Biochemist: The target is a bacterial ferritin-like diiron domain-containing protein, with this sequence: MNTQKVNKILNEIMEYELAGVVRYTHYSLMITGPYRLPIVEFLKEQANESLQHAQQAGEILTGLDGHPSQKIAKIV

The 69-residue starting minibinder is: MSERQKEKIYKLATDKRFWKDVFSEDGEDSKELKKIFKKNFPEVFKEVKEEFEKLKKKVEELLEAIEND

Folding the sequences together gives this model.
Amino acid sequence: MNTQKVNKILNEIMEYELAGVVRYTHYSLMITGPYRLPIVEFLKEQANESLQHAQQAGEILTGLDGHPSQKIAKIV
Amino acid sequence: MSERQKEKIYKLATDKRFWKDVFSEDGEDSKELKKIFKKNFPEVFKEVKEEFEKLKKKVEELLEAIEND
């Protein structure tokens, strides 16, 4: 029972982090103007970290005999 | 769930890179980035902040689930 709940939450984290890869990449491309560079670098770093965290969550999930989702959290 | 598996979950949920708080008021460099970000790109700043808060809540749920065996 606890493993099923843990696996559900891990899948939700993975889904959200994968959506984060898309969102942070999109934001980094929208930023223009004279102060953009440190903000773009921050956003690109967040995209990379989101991918790493999604992989970590998915690896833990599969180690618990869970099935990783192919769903990506809603991008708004 | 084994103790090794619980340790992996705790490591993920407590990773300081995962919880990086660029929007903290305590750090000098964080204050400057926050001011530039909020002033020049307020809608993107708001969306990024909301995404961090949502992620933090999900990680808190994960920690509660493994502590409530």
């Amino acid at each position: 029972m606890n493993t099923q709940k843990v696996n559900k939450i891990l899948n939700e984290i993975m889904e959200y982090e994968l959506a984060g890869v898309v969102r942070y990449t999109h934001y980094s491309l929208m930023i223009t103007g004279p102060y953009r560079l440190p903000i773009v670098e921050f956003l690109k770093e967040q995209a990379n970290e989101s991918l790493q965290h999604a992989q970590q969550a998915g690896e833990i999930l599969t180690g618990l005999d869970g099935h990783p989702s192919q769903k990506i959290a809603k991008i708004v | 769930m084994s103790e090794r598996q619980k340790e992996k979950i705790y490591k993920l949920a407590t990773d300081k890179r995962f919880w990086k708080d660029v929007f903290s008021e305590d750090g000098e460099d964080s204050k400057e980035l926050k001011k530039i970000f909020k002033k020049n790109f307020p809608e993107v700043f708001k969306e990024v902040k909301e995404e961090f808060e949502k992620l933090k809540k999900k990680v808190e749920e994960l920690l509660e689930a493994i502590e409530n065996d």

Where do they meet?

Structural biologist: Binder helix 1 lies against target I60 and L64. Helix 2 and nearby loops cover target I31, I39 and F42, and helix 3 runs past target Y27, Y16, I13 and I9. All structures and effects here are computed rather than measured, by comparing predicted interfaces.

Biochemist: What do the binder changes K8R, F18M and V59A do?

Structural biologist: They are predicted to be neutral, so the start remains the working design. R8 adds a salt bridge to target E59, but binder K20 loses one to target E49. M18 keeps the contact with target H53, and V59 only grazed the target.

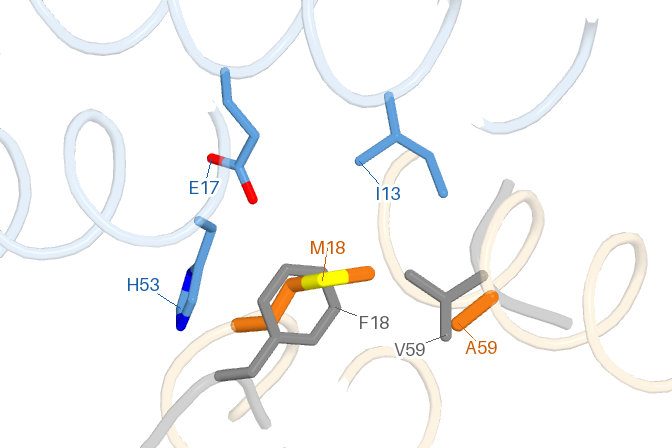
F18M and V59A near target I13, E17 and H53, with old side chains gray, new ones orange and target residues blue. Each close-up shows one of several predicted models, with close polar atoms joined by dashes; some don't hold up in repeat predictions, and the text doesn't count them.

Biochemist: And F37Y, V44S and E50K?

Structural biologist: Computed binding holds steady, and they are not kept. Y37 leaves target I39 and F42 for Y27, while S44 trades packing for a hydrogen bond to that tyrosine. Gains and losses may cancel.

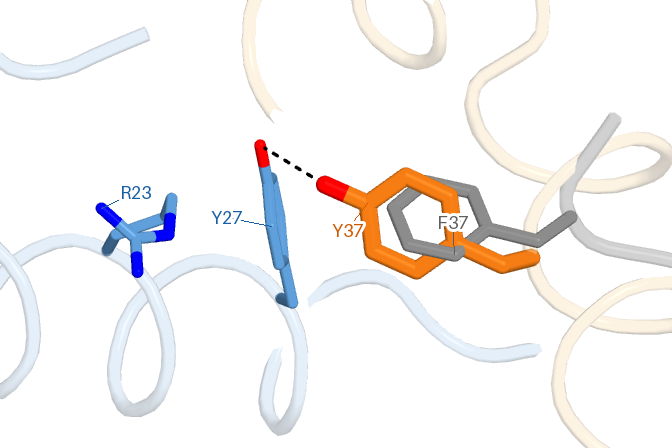
F37Y near target R23 and Y27, with the old binder laid onto the new pose.

Biochemist: What about R17K, E50H and E51A?

Structural biologist: They are predicted to be harmless, but are not adopted. K17 loses the salt bridge to target E49. A51 gives up one to target R23, plus hydrogen bonds to nearby tyrosines. Those links look dispensable, perhaps because water competes for them.

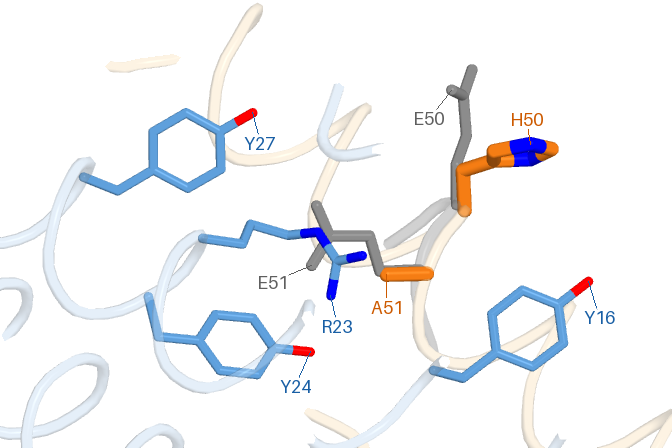
E51A and E50H near target Y16, R23, Y24 and Y27.

Biochemist: How do F18M, L55Q and I66A fare?

Structural biologist: Predicted affinity falls, so they are dropped. L55 packed against target Y16 and E17, whereas Q55 only hydrogen-bonds to E17. Lost nonpolar contact is a plausible cause, though A66 could contribute.

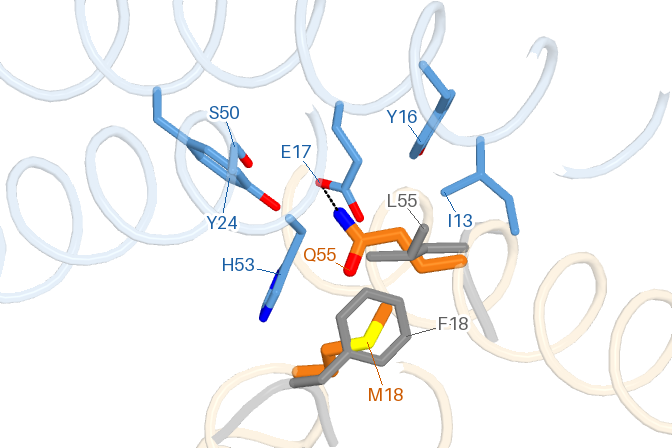
L55Q and F18M near target Y16, E17 and H53.

Biochemist: What follows from L12W, I36Q and I66V?

Structural biologist: Computed binding goes up, making this the working design. W12 keeps leucine's contacts with target Q56, A57 and I60, reaches target L10, and hydrogen-bonds to Q56. A large ring with an NH suits that partly polar patch. Positions 36 and 66 keep their contacts, so W12 is the likeliest contributor, though it isn't isolated.

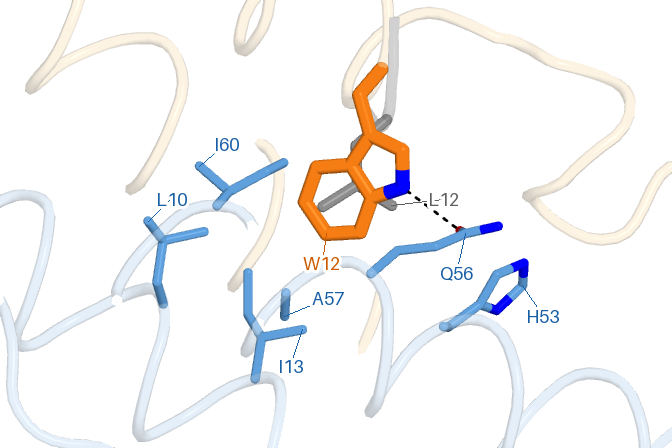
L12W among target L10, Q56, A57 and I60.

Biochemist: And I9E, F52L and D69V?

Structural biologist: They are predicted to be deleterious and are discarded. E9 puts a charge where isoleucine packed against target I60. L52 loses the ring's packing on target F42 and Q46, and V69 lets go of target N2. Any of these could matter.

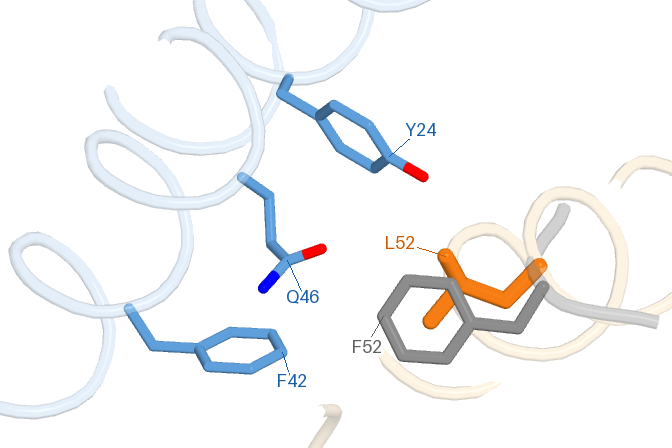
F52L near target Y24, F42 and Q46.

Biochemist: What about M1L, F37M and N40A?

Structural biologist: Computed binding goes down, so the working design stands. L1 keeps methionine's partners, but M37 loses target L43 and A40 loses target P34. The cost can't be assigned to one change.

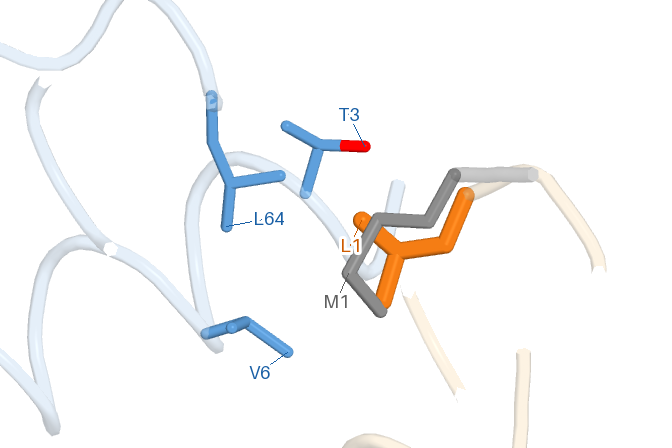
M1L near target T3, V6 and L64.

Biochemist: How about Q5Y, K20L and F41W?

Structural biologist: Predicted affinity is about level, and none is retained. Y5 adds contacts with target I60 and G63, while binder M1 loses its packing. W41 stays on target I31 and T32, exchanging G33 and I39 for M30, so another aromatic seems to fit.

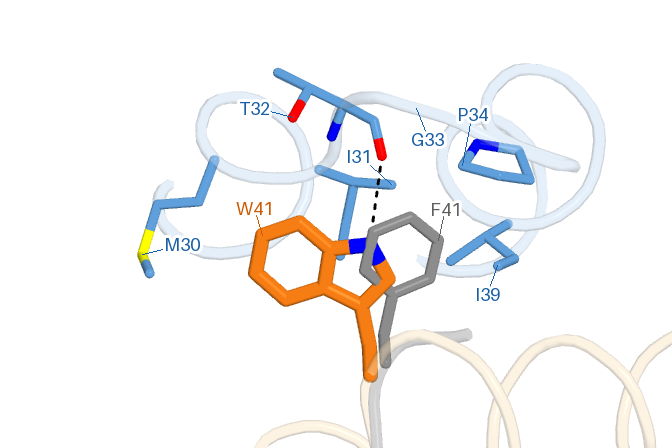
F41W near target M30, I31, T32 and I39.

Biochemist: And Q5A, F23Y and E50L?

Structural biologist: These are predicted to be neutral and are set aside. A5 hardly reaches target L64, Y23 slips off target F42, and position 50 remains peripheral. Neither weakened contact appears essential.

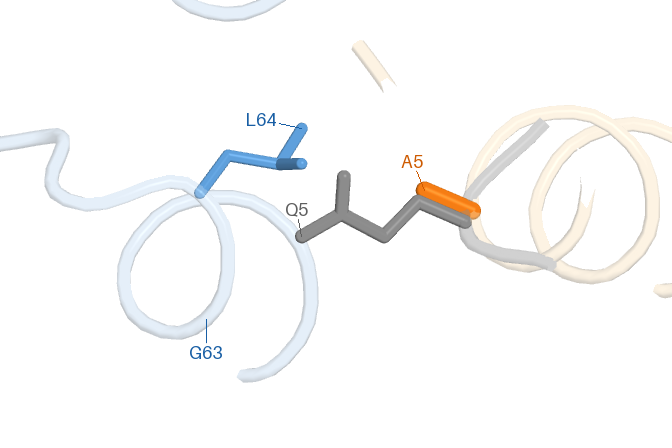
Q5A beside target G63 and L64.

Biochemist: What happens with E51Q, F52Y and K58P?

Structural biologist: Computed binding barely moves, so the working design stays. Q51 swaps the salt bridge to target R23 for a hydrogen bond, and Y52 loses its packing. P58 forfeits the salt bridge to target E12 but touches target I13 and Y16. Proline usually disrupts helices, and the contacts don't explain this tolerance.

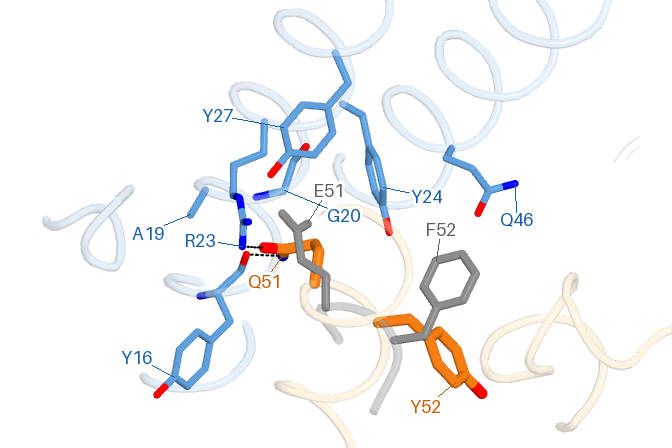
E51Q and F52Y near target Y16, R23, Y24 and Q46.

Biochemist: What of F41I, F52K and L62W?

Structural biologist: Predicted affinity falls sharply, and they are rejected. There is no reliable pose to read. Previously, binder L62 nestled against target I9, L10 and I13, where tryptophan may be too bulky, but two aromatic contacts are also replaced.

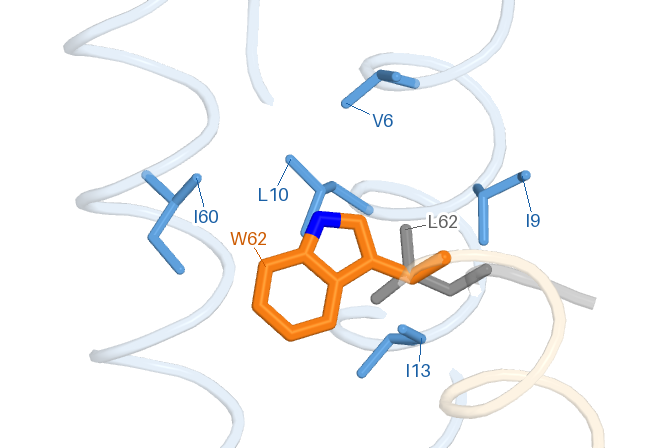
L62W near target I9, L10 and I13.

Biochemist: And W19Y, F37M and E47G?

Structural biologist: They are predicted to boost binding and enter the working design. M37 keeps phenylalanine's partners, target I39, F42 and L43, while Y19 leaves target H53 and G47 largely leaves target Y27. Binder V44 and V48 newly reach target L43 and F42, suggesting closer seating. F37M also appeared in an unfavorable trial, so context seems to matter.

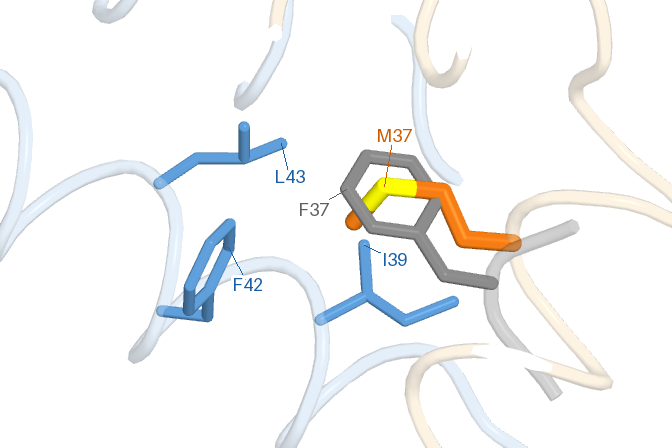
F37M against target I39, F42 and L43.

Biochemist: What do Q36M, L62E and D69S do?

Structural biologist: Computed binding goes down steeply, with no trustworthy pose, and they are dropped. Q36 touched target Y35, and D69 target N2. I suspect E62, since burying a carboxylate against target I9, L10 and I13 should be costly, but it isn't tested alone.

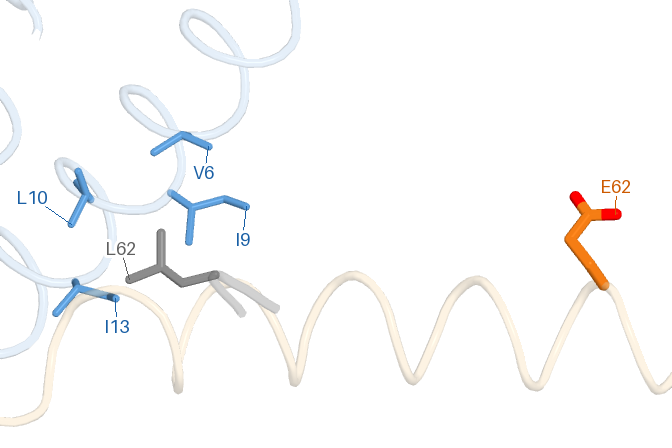
L62E near target I9, L10 and I13, with the variant laid onto the earlier design's pose.

Biochemist: How about Q5E, V44I and E51A?

Structural biologist: This set is predicted to be beneficial and becomes the working design. E5 still touches target L64. The longer I44 adds target M30 to Y27 and L43, plausibly filling that hydrophobic patch better. A51 again sheds the salt bridge but still packs against target R23. The credit may be shared.

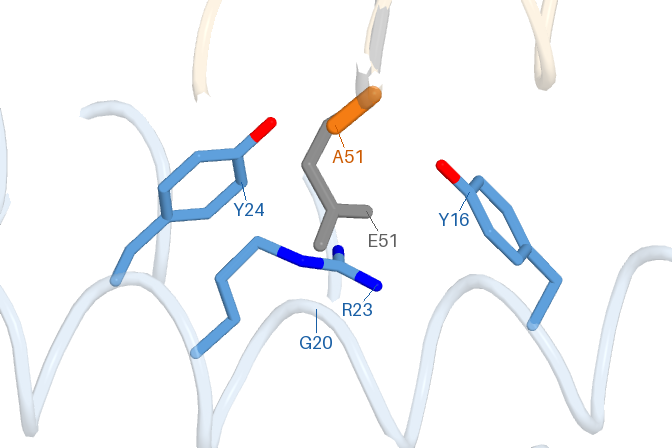
E51A near target Y16, G20, R23 and Y24.

Biochemist: And M1L, N40A and F41S?

Structural biologist: They are predicted to diminish binding and are left out. F41 covered target I31, T32 and I39, whereas little S41 merely brushes I31. That loss is suspicious, although M1L and N40A also shared an earlier unfavorable trial.

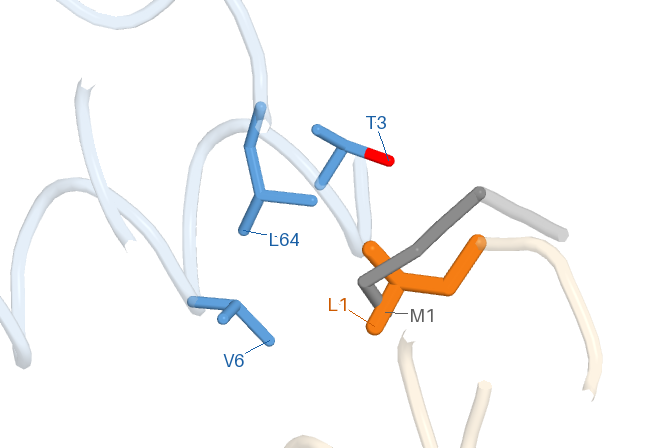
M1L beside target T3, V6 and L64.

Biochemist: What about V22W, M37F and I44L?

Structural biologist: Predicted affinity falls, and the working design is unchanged. W22 gains target F42 as binder F23 loses it. F37 keeps methionine's partners, but L44 loses target L43. Side-chain shape may matter in this crowded patch.

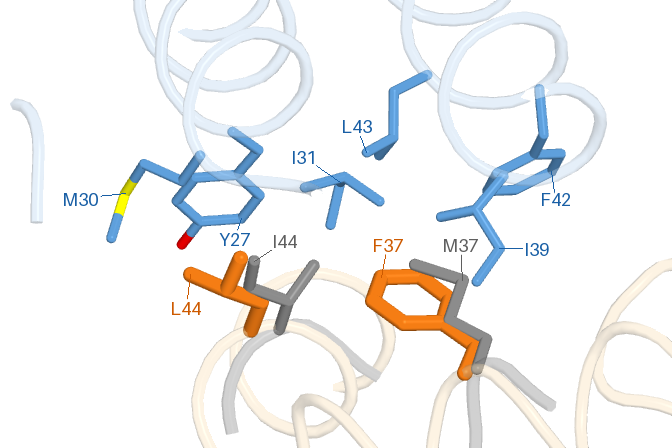
M37F and I44L near target Y27, M30, I39, F42 and L43.

Biochemist: And F18L, L33Q and F41A?

Structural biologist: The set is predicted to be harmful and isn't kept. L18 still contacts target H53, but polar Q33 loses target Y35 and I39, and A41 only grazes target I31. Thinner hydrophobic cover probably explains it.

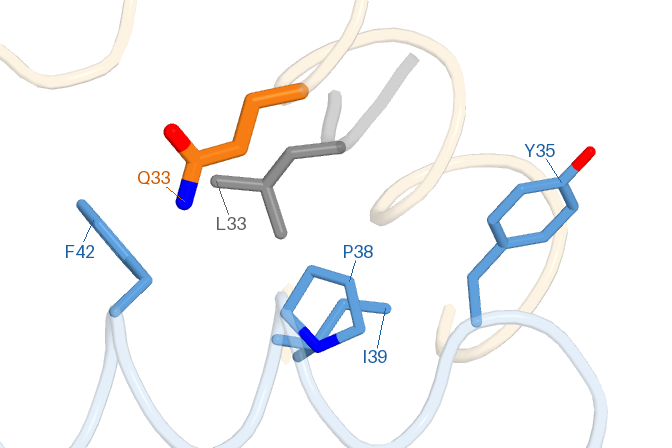
L33Q near target Y35, P38, I39 and F42.

Biochemist: Which design is best overall?

Structural biologist: The one carrying Q5E, L12W, W19Y, I36Q, F37M, V44I, E47G, E51A and I66V. Its predicted binding is far better than the start's, with a confidently modelled interface. Its sequence is: MSEREKEKIYKWATDKRFYKDVFSEDGEDSKELKKQMKKNFPEIFKGVKEAFEKLKKKVEELLEAVEND

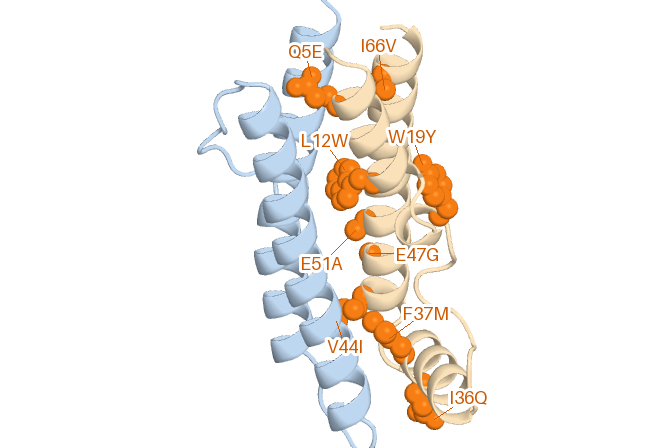
The final complex, with the target pale blue, the binder pale orange and side chains that differ from the start as orange spheres.

Biochemist: So what does this target want from a binder?

Structural biologist: The predictions favor well-fitted hydrophobic packing, though every lesson comes from grouped changes. They favor binder W12 against target Q56, A57 and I60, with binder I9 alongside, and L62 against target I9, L10 and I13. Binder L33, M37, I44 and an aromatic at 41 cover the patch spanning target Y27, I31, I39, F42 and L43. Leucine suits binder position 55, while alanine suffices at 51, and the salt bridges tested seem optional. Avoid charge or extra bulk at binder position 62, smaller nonaromatic residues at 41 or 52, and polar replacements at 9, 33 or 55.